Helical minibinder variants against a SpoIIAA-like protein

A phenylalanine projecting from a helix marked the binding site on the target, a SpoIIAA-like protein from Flavobacteriaceae. Other hydrophobic side chains surrounded it, and the site extended onto loops bearing acidic residues. The 72-residue binder lay across this surface with two helices. All structures and outcomes here were computed rather than measured, so experiments might show different effects.

Target sequence: MKSTPLATLDIDFATVKIYEHYVISQIKEGIVFEKKHLAKFHEIFETYYTGKPFVSIADRKNDYTIKPNMYMEQKFPSLVGIGVICYSEASYNISLFEQKFFKGNFSAFYSLKECISWAESIITKDNSKQ

Starting binder: SDAEEAAEAKARTKRLRKKLLRTMRKAVAILRKIESEDEQEEVSLKMREKNFEIQLEILAARKVERDALARL

Folding the sequences together gives this model.
């Protein structure tokens, strides 16, 4: 079932769909993700999720790459998990590699439905610890 | 021809994705055997750089394919 996002942002390098407790970002084909792109995502997170636990979902439908130093800068105060939707085995294995270096909830999936279910479970667990 | 160029770029993308998969599988296997956090970080940085280089080649091959198809 398809839910309606609270907002849809079409920015120069990505489409971002805002939901109450998770955000889904699809970066455009060919982007080399670096500090300026992360800064824009953090600006969006600050706008919609300050003080509100949320999961960031990277929808990797398009081929793009991440500069190696960006993996160390993904933290944000209310970010409680990162989900990745993969469309190839290569992408899935890259995500498993990334998982080993993220101290927190990080998981890769082959479907949006599974990723959203996981995100909702993370949010439920976070609320229970409160 | 443009059609041949697109097919060659698609084939190159497929070969590069197989190379990436082999590289990442090896990296995970190596990292699982390392107990030292400092050694894991060093190997991880090398593997991230190699992964990034292969991904750049994939992006370039994908662009060649898209551009060739657009000219058809």
């Amino acid at each position: 079932m398809k839910s309606t996002p609270l907002a849809t942002l079409d920015i120069d390098f990505a489409t971002v769909k805002i939901y109450e407790h998770y955000v889904i970002s699809q970066i455009k084909e060919g982007i080399v993700f670096e500090k300026k792109h992360l800064a824009k995502f953090h600006e969006i997170f600050e706008t919609y999720y300050t003080g509100k636990p949320f999961v960031s979902i990277a929808d990797r439908k398009n081929d793009y790459t991440i500069k190696p130093n960006m993996y160390m800068e993904q933290k944000f105060p209310s970010l409680v998990g990162i989900g990745v939707i993969c469309y190839s085995e290569a992408s899935y294995n890259i995500s498993l590699f990334e998982q080993k270096f993220f101290k927190g909830n990080f998981s890769a999936f082959y479907s949006l439905k599974e990723c959203i279910s996981w995100a909702e479970s993370i949010i439920t667990k976070d609320n229970s610890k409160q | 021809s443009d059609a041949e160029e697109a097919a060659e770029a698609k084939a190159r993308t497929k070969r590069l994705r197989k190379k990436l998969l082999r590289t990442m599988r090896k990296a995970v296997a190596i990292l699982r055997k390392i107990e030292s956090e400092d050694e894991q970080e060093e190997v991880s940085l090398k593997m991230r750089e190699k992964n990034f280089e292969i991904q750049l080649e994939i992006l370039a091959a994908r662009k060649v394919e898209r551009d060739a198809l657009a000219r058809l």

At the start, binder helix 1 covered target Ile94, Phe97 and Phe101, while helix 2 followed the target from Asp63 to Pro68 and reached its Glu29. Each variant was made from, and compared with, the working design, meaning the best binder so far. Edits were carried forward only where stated.

(1) p.Arg17Pro ranked far worse. Binder Arg17, in helix 1, had formed a salt bridge with target Asp63, and with proline the binder could not be placed reliably. Proline lacks a backbone amide hydrogen, so it probably disturbed the helix as well as removing the charge pair.

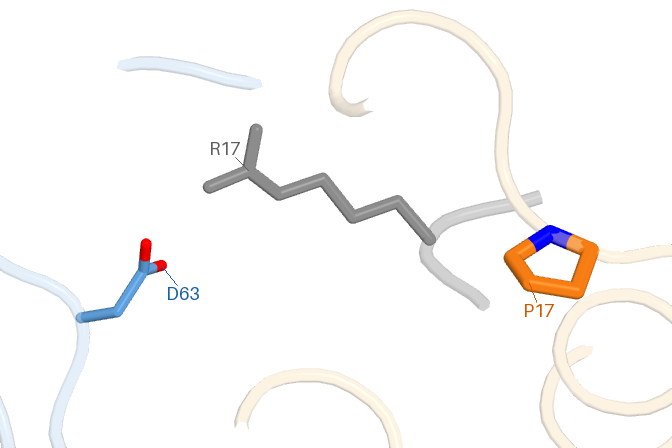
p.Arg17Pro near target Asp63, overlaid on the earlier pose, with the old side chain gray, the new one orange and target residues blue. Only one of the repeated predictions is pictured each time, with dashes for its possible hydrogen bonds; the text goes by what most predictions agree on, which may be fewer bonds.

(2) p.Phe52Arg/p.Leu59Phe brought a large predicted loss. In helix 2, binder Phe52 had rested on target Val32 and Thr65 through Pro68, and binder Leu59 on target Gly30 and Asp63 through Thr65. No dependable complex emerged. A charge against these loops or an oversized ring could have been responsible, but the effects were not separated.

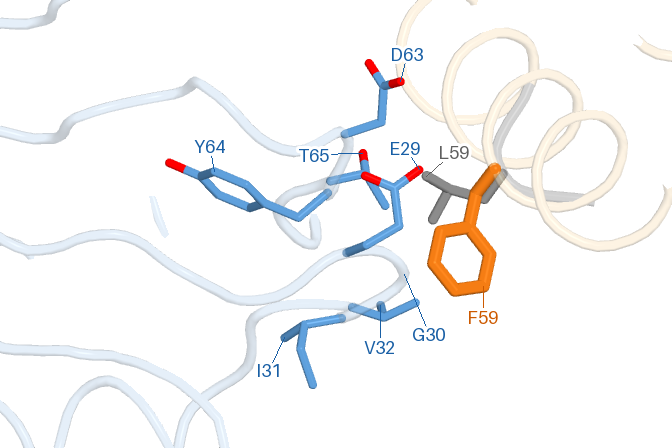
p.Leu59Phe overlaid on the earlier pose, near target Gly30, Asp63, Tyr64 and Thr65.

(3) p.Glu49Ile was computed to be strongly unfavorable. Binder Glu49, in helix 2, had lain against target Pro68, and the variant's binding position was uncertain. Isoleucine might seem a natural partner for a proline ring, so that contact did not explain the result.

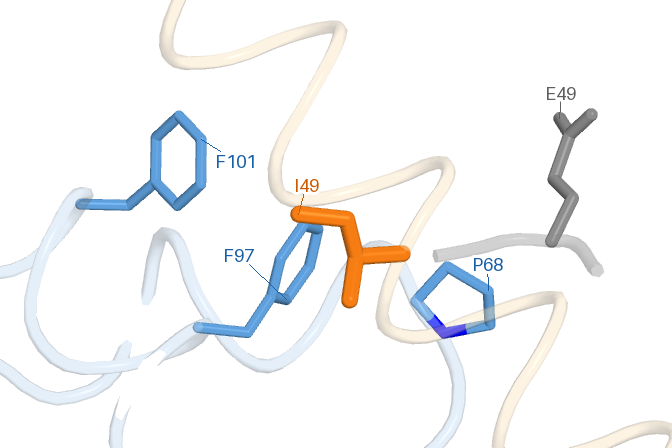
p.Glu49Ile overlaid on the earlier pose, with target Pro68, Phe97 and Phe101.

(4) p.Arg17Tyr/p.Arg32Gln ranked about the same. Binder Tyr17 replaced the salt bridge to target Asp63 with a hydrogen bond and leaned on target Ala90 and Ile94. Further along helix 1, Gln32 removed a positive charge near target Lys100 but made no lasting contact. Both edits may have been neutral, or their effects may have cancelled.

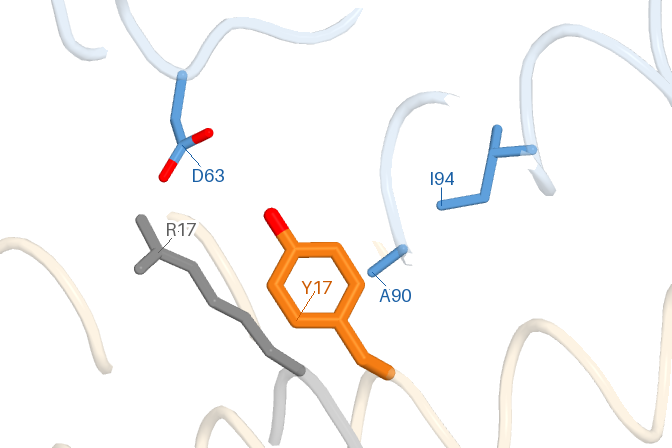
p.Arg17Tyr with target Asp63, Ala90 and Ile94.

(5) p.Leu59Glu/p.Arg66Glu was predicted to bind far more weakly. Binder Leu59 had covered the loops around target Asp63, and binder Arg66 had formed a salt bridge with target Glu29. The variant had no convincing placement. Repulsion between the new glutamates and this acidic patch was a plausible cause, though neither edit could be blamed individually.

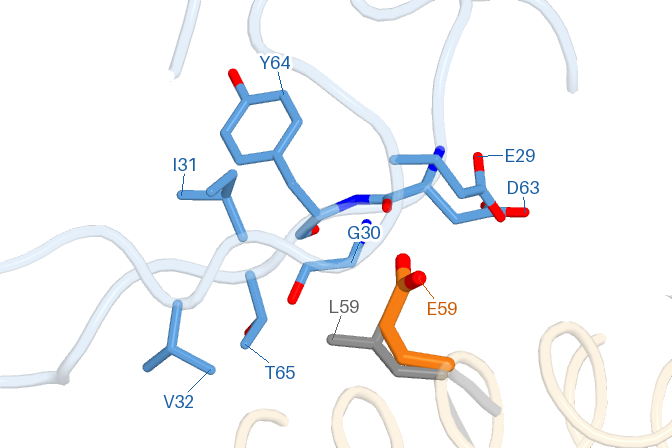
p.Leu59Glu overlaid on the earlier pose, near target Glu29, Gly30, Asp63 and Tyr64.

(6) p.Phe52Gln ranked far worse. The binder's ring had spanned target Val32 and Thr65 through Pro68, and with glutamine the arrangement of the complex was unresolved. A polar amide may have been costly to bury there without hydrogen-bond partners.

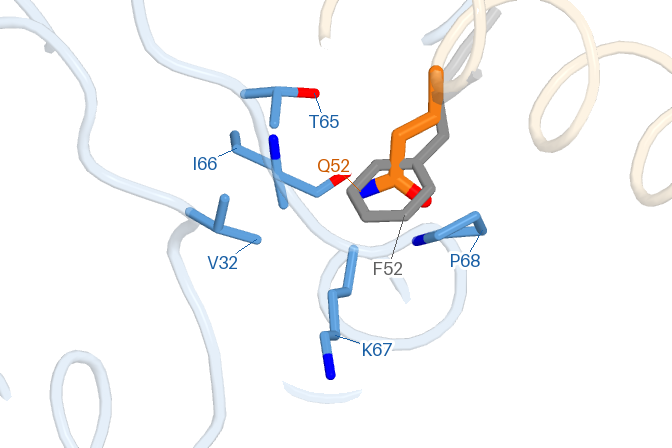
p.Phe52Gln with target Val32 and Thr65 through Pro68.

(7) p.Glu41Ile produced a large predicted gain and entered the working design. In helix 2, binder Glu41 had only grazed target Met72, whereas Ile41 brushed target Lys100 and Phe101. Binder Val28 gained packing on target Asn93 and Leu96, and binder Leu31 on target Lys100, which was no longer close to binder Arg32's like charge. Binder Leu21 and Leu59 lost touch with target Asn93 and Thr65, respectively. Since isoleucine's own contact was light, the benefit may have come from the helices settling better around this nonpolar patch.

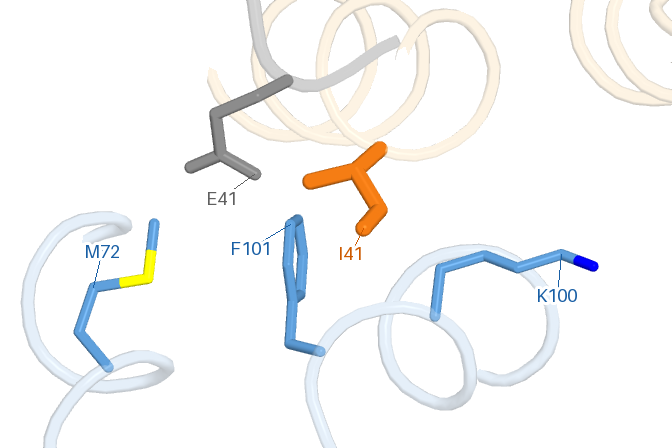
p.Glu41Ile with target Met72, Lys100 and Phe101.

(8) p.Gln55Glu was computed to be highly unfavorable. In helix 2, Glu55 kept glutamine's hydrogen bond and packing with target Thr65, while binder Val28 lost contact with target Leu96. These small differences explained little, but burying a carboxylate generally costs more than burying a neutral amide.

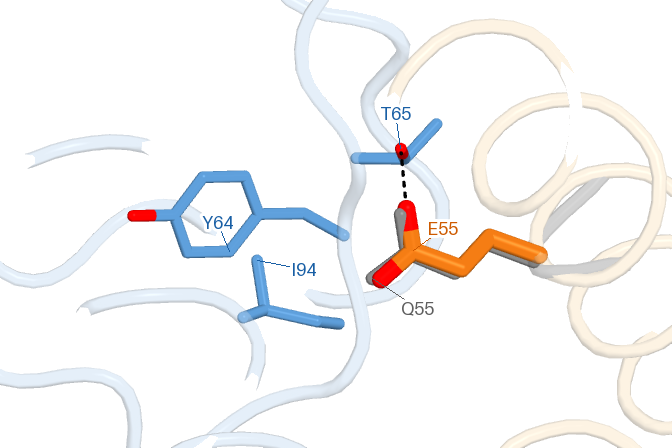
p.Gln55Glu with target Tyr64, Thr65 and Ile94.

(9) p.Phe52Leu led to a large predicted loss. Binder Leu52 still met target Thr65 and Pro68, but no longer Val32, Ile66 or Lys67. Target Ile94 exchanged binder Leu20 and Asn51 for Gln55, and target Phe97 lost binder Ser44. The penalty may have reflected this wider shift as much as the local loss of packing.

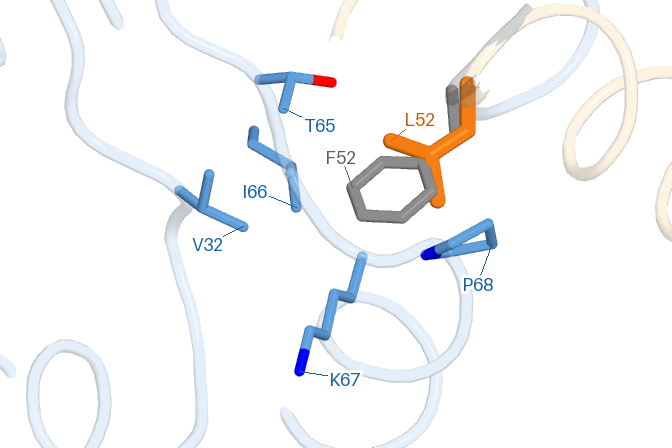
p.Phe52Leu with target Val32 and Thr65 through Pro68.

(10) p.Gln55Val was predicted to bind much more weakly. Binder Gln55 had hydrogen-bonded to target Thr65, and the valine variant gave no trustworthy binding geometry. Valine's short, nonpolar side chain cannot make that bond. Together with the glutamate result, this suggested a preference for a polar but uncharged group.

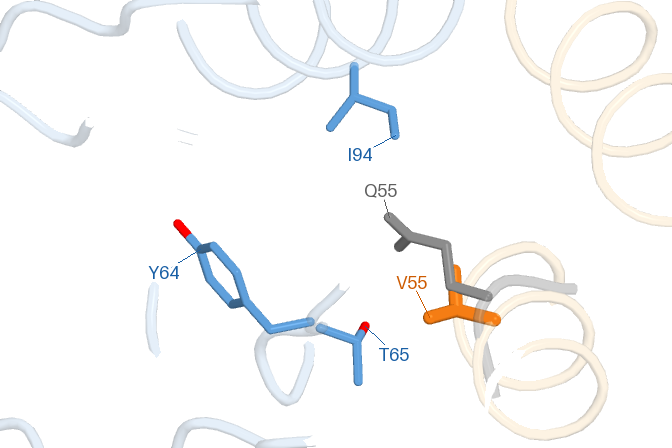
p.Gln55Val with target Tyr64, Thr65 and Ile94.

(11) p.Glu49Lys ranked far worse. Binder Lys49 scarcely reached target Pro68, which glutamate had rested against. With isoleucine also disfavored, the negative charge may have mattered, perhaps because of neighboring target Lys67, although no such salt bridge was seen.

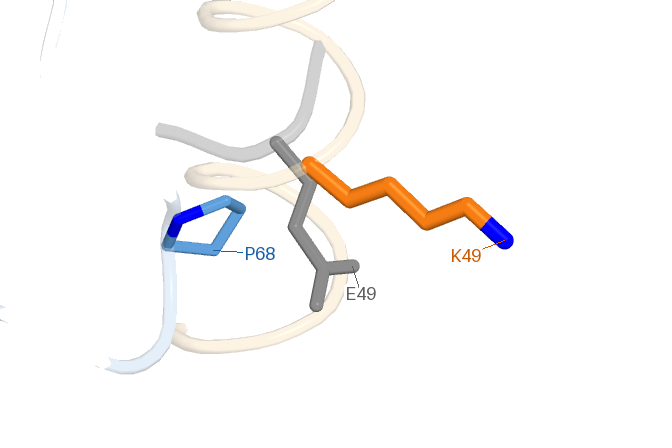
p.Glu49Lys with target Pro68.

(12) p.Leu21Trp was computed to be strongly unfavorable. Binder Leu21, in helix 1, by then sat on target Glu89 and Ala90, and tryptophan retained only Glu89. Binder Ser44 parted from target Phe97, and binder Gln55 replaced Asn51 against target Ile94. The bulky indole may have nudged the binder out of its close fit.

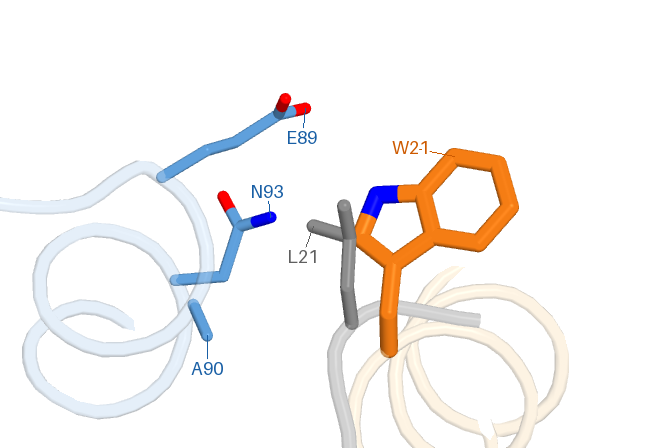
p.Leu21Trp with target Glu89, Ala90 and Asn93.

(13) p.Ile41Thr gave a large predicted loss. Binder Ile41's light contact with target Lys100 and Phe101 disappeared, as did the packing of binder Leu31 on that lysine. Threonine is branched like isoleucine but smaller and polar, which supported the idea that nonpolar bulk mattered here.

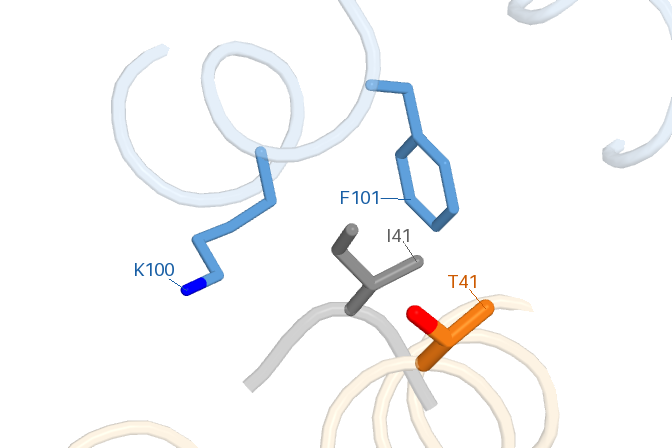
p.Ile41Thr with target Lys100 and Phe101.

(14) p.Leu45Met was predicted to bind more tightly and was carried forward. In helix 2, Leu45 had met only target Phe101, while Met45 reached both Phe101 and Pro68. Binder Leu56 also gained contact with target Val32, though binder Leu31 lost target Lys100. Methionine's longer, flexible chain apparently suited the span between the two target helices.

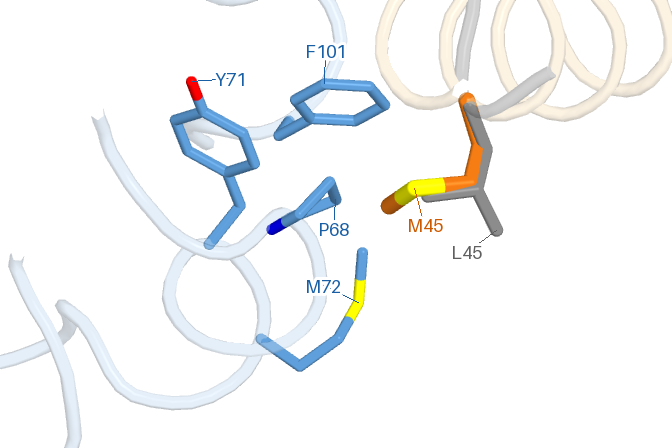
p.Leu45Met with target Pro68, Tyr71, Met72 and Phe101.

(15) p.Ser44Ile ranked much worse. At this helix 2 position, both side chains touched target Phe97, Lys100 and Phe101. With isoleucine, however, binder Ile41 lost target Phe101, binder Met45 lost target Pro68, and binder Arg48 lost its hydrogen bond to target Thr65. The larger residue probably acted as a wedge, holding its neighbors off the surface.

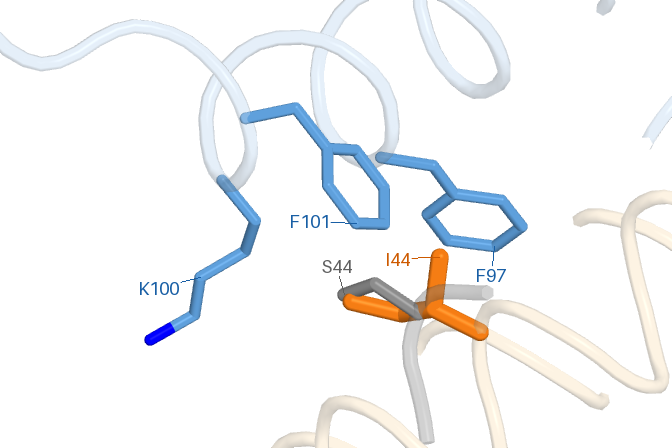
p.Ser44Ile with target Phe97, Lys100 and Phe101.

(16) p.Met24Ala/p.Ala27Gly was computed to be favorable, and both edits joined the working design. In helix 1, Met24 had pressed on target Asn93, Ile94 and Phe97, and binder Ala27 on that same phenylalanine. Their replacements only skimmed the surface, yet binder Leu31 regained target Lys100 and binder Arg48 gained target Phe101. Less bulk may have allowed a closer approach, but neither edit was tested alone.

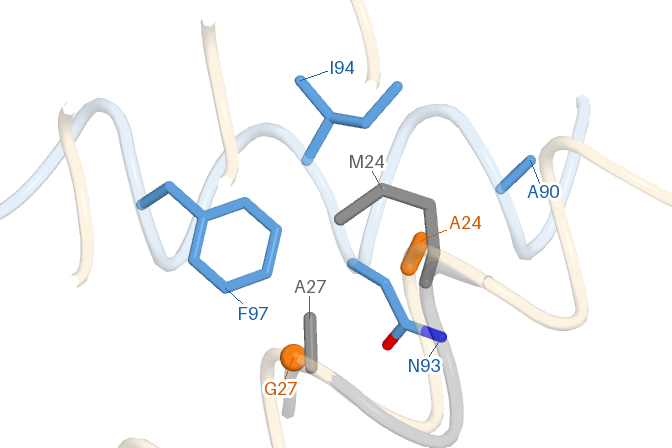
p.Met24Ala/p.Ala27Gly with target Ala90, Asn93, Ile94 and Phe97.

(17) p.Arg66Ser left predicted binding essentially unchanged. Late in helix 2, Ser66 gave up the salt bridge to target Glu29 and found no regular partner. The bridge may have been dispensable because binder Arg62 also paired with that glutamate in the working design.

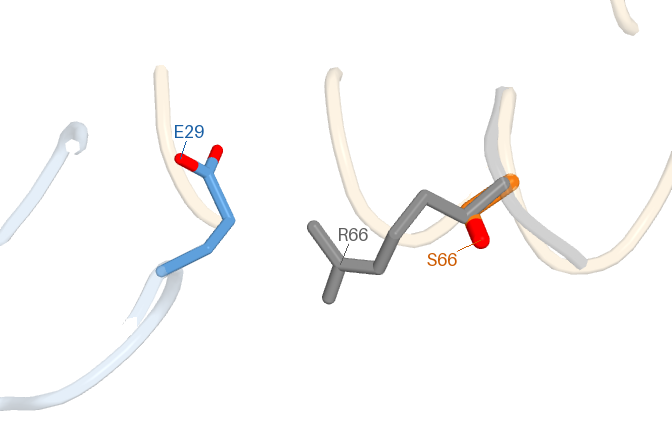
p.Arg66Ser with target Glu29.

(18) p.Phe52Ala ranked about level with the working design. Binder Ala52 retained only target Pro68, but binder Arg48 gained a salt bridge to target Glu98, and binder Leu56 gained packing on target Thr65. These contacts may have compensated for the ring. The earlier replacements were made in different working designs, so the tolerance could have come from alanine's size or from the intervening edits.

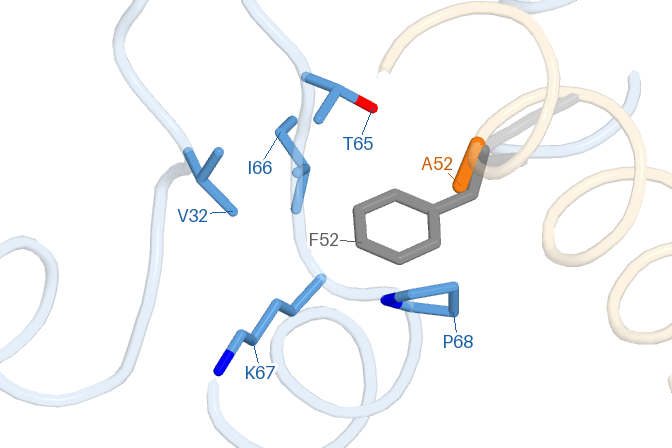
p.Phe52Ala with target Val32 and Thr65 through Pro68.

(19) p.Met45Asp/p.Leu59Tyr brought a large predicted loss. Binder Asp45 left target Pro68 and hardly met Phe101, while binder Tyr59 kept target Gly30 but lost Asp63 and Tyr64. Binder Arg48 lost its hydrogen bond to target Tyr71 and its packing on Ile94, and binder Gln55 lost its bond to target Thr65. A charge on the nonpolar patch, crowding at the loops, or both could have been the cause.

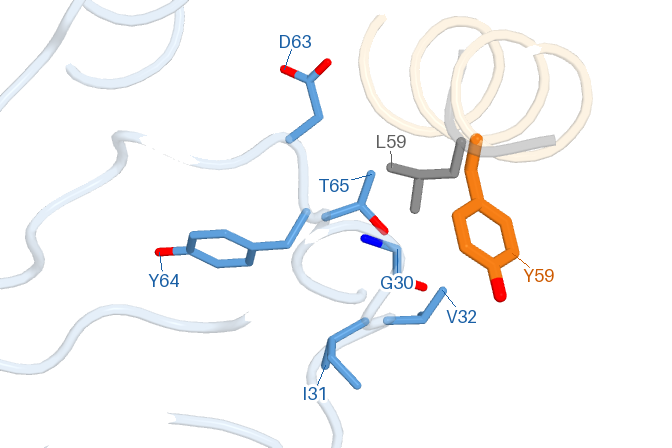
p.Leu59Tyr with target Gly30, Asp63, Tyr64 and Thr65.

The best design overall was variant 16, carrying p.Met24Ala/p.Ala27Gly/p.Glu41Ile/p.Leu45Met. It ranked far better than the start, and its interface was predicted with confidence.

Final binder: SDAEEAAEAKARTKRLRKKLLRTARKGVAILRKIESEDEQIEVSMKMREKNFEIQLEILAARKVERDALARL

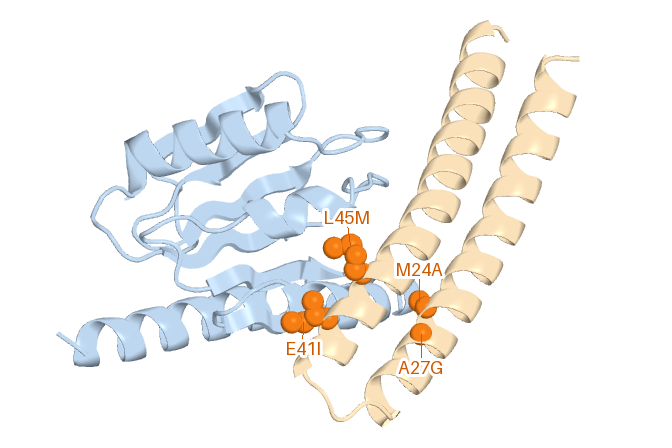
The final complex, with the target pale blue, the binder pale orange and side chains that differ from the start as orange spheres.

Around target Phe97, Phe101 and Pro68, the predictions favored nonpolar side chains of carefully matched size: isoleucine at binder position 41 and methionine at 45, beside a small serine at 44. On helix 1, they favored small residues at 24 and 27, taken as a pair, and leucine over tryptophan at 21.

Along the adjoining stretch, they favored neutral binder Gln55 bonded to target Thr65, and binder Glu49 beside target Pro68. Binder position 52 accepted phenylalanine or, in the final background, alanine, whereas leucine and glutamine had ranked far worse. Binder Leu59 was replaced only in paired edits, all strongly unfavorable. Binder Arg48 hydrogen-bonded to target Thr65 and Tyr71, and binder Arg62 paired with target Glu29 and Asp63, but neither was varied. Binder Arg66 appeared optional.

The predictions argued against proline at binder position 17, polar residues at 41, added bulk at 21 or 44, and isoleucine or lysine at 49. They also disfavored valine or glutamate at 55 and, less certainly, new acidic side chains at 45 or 59.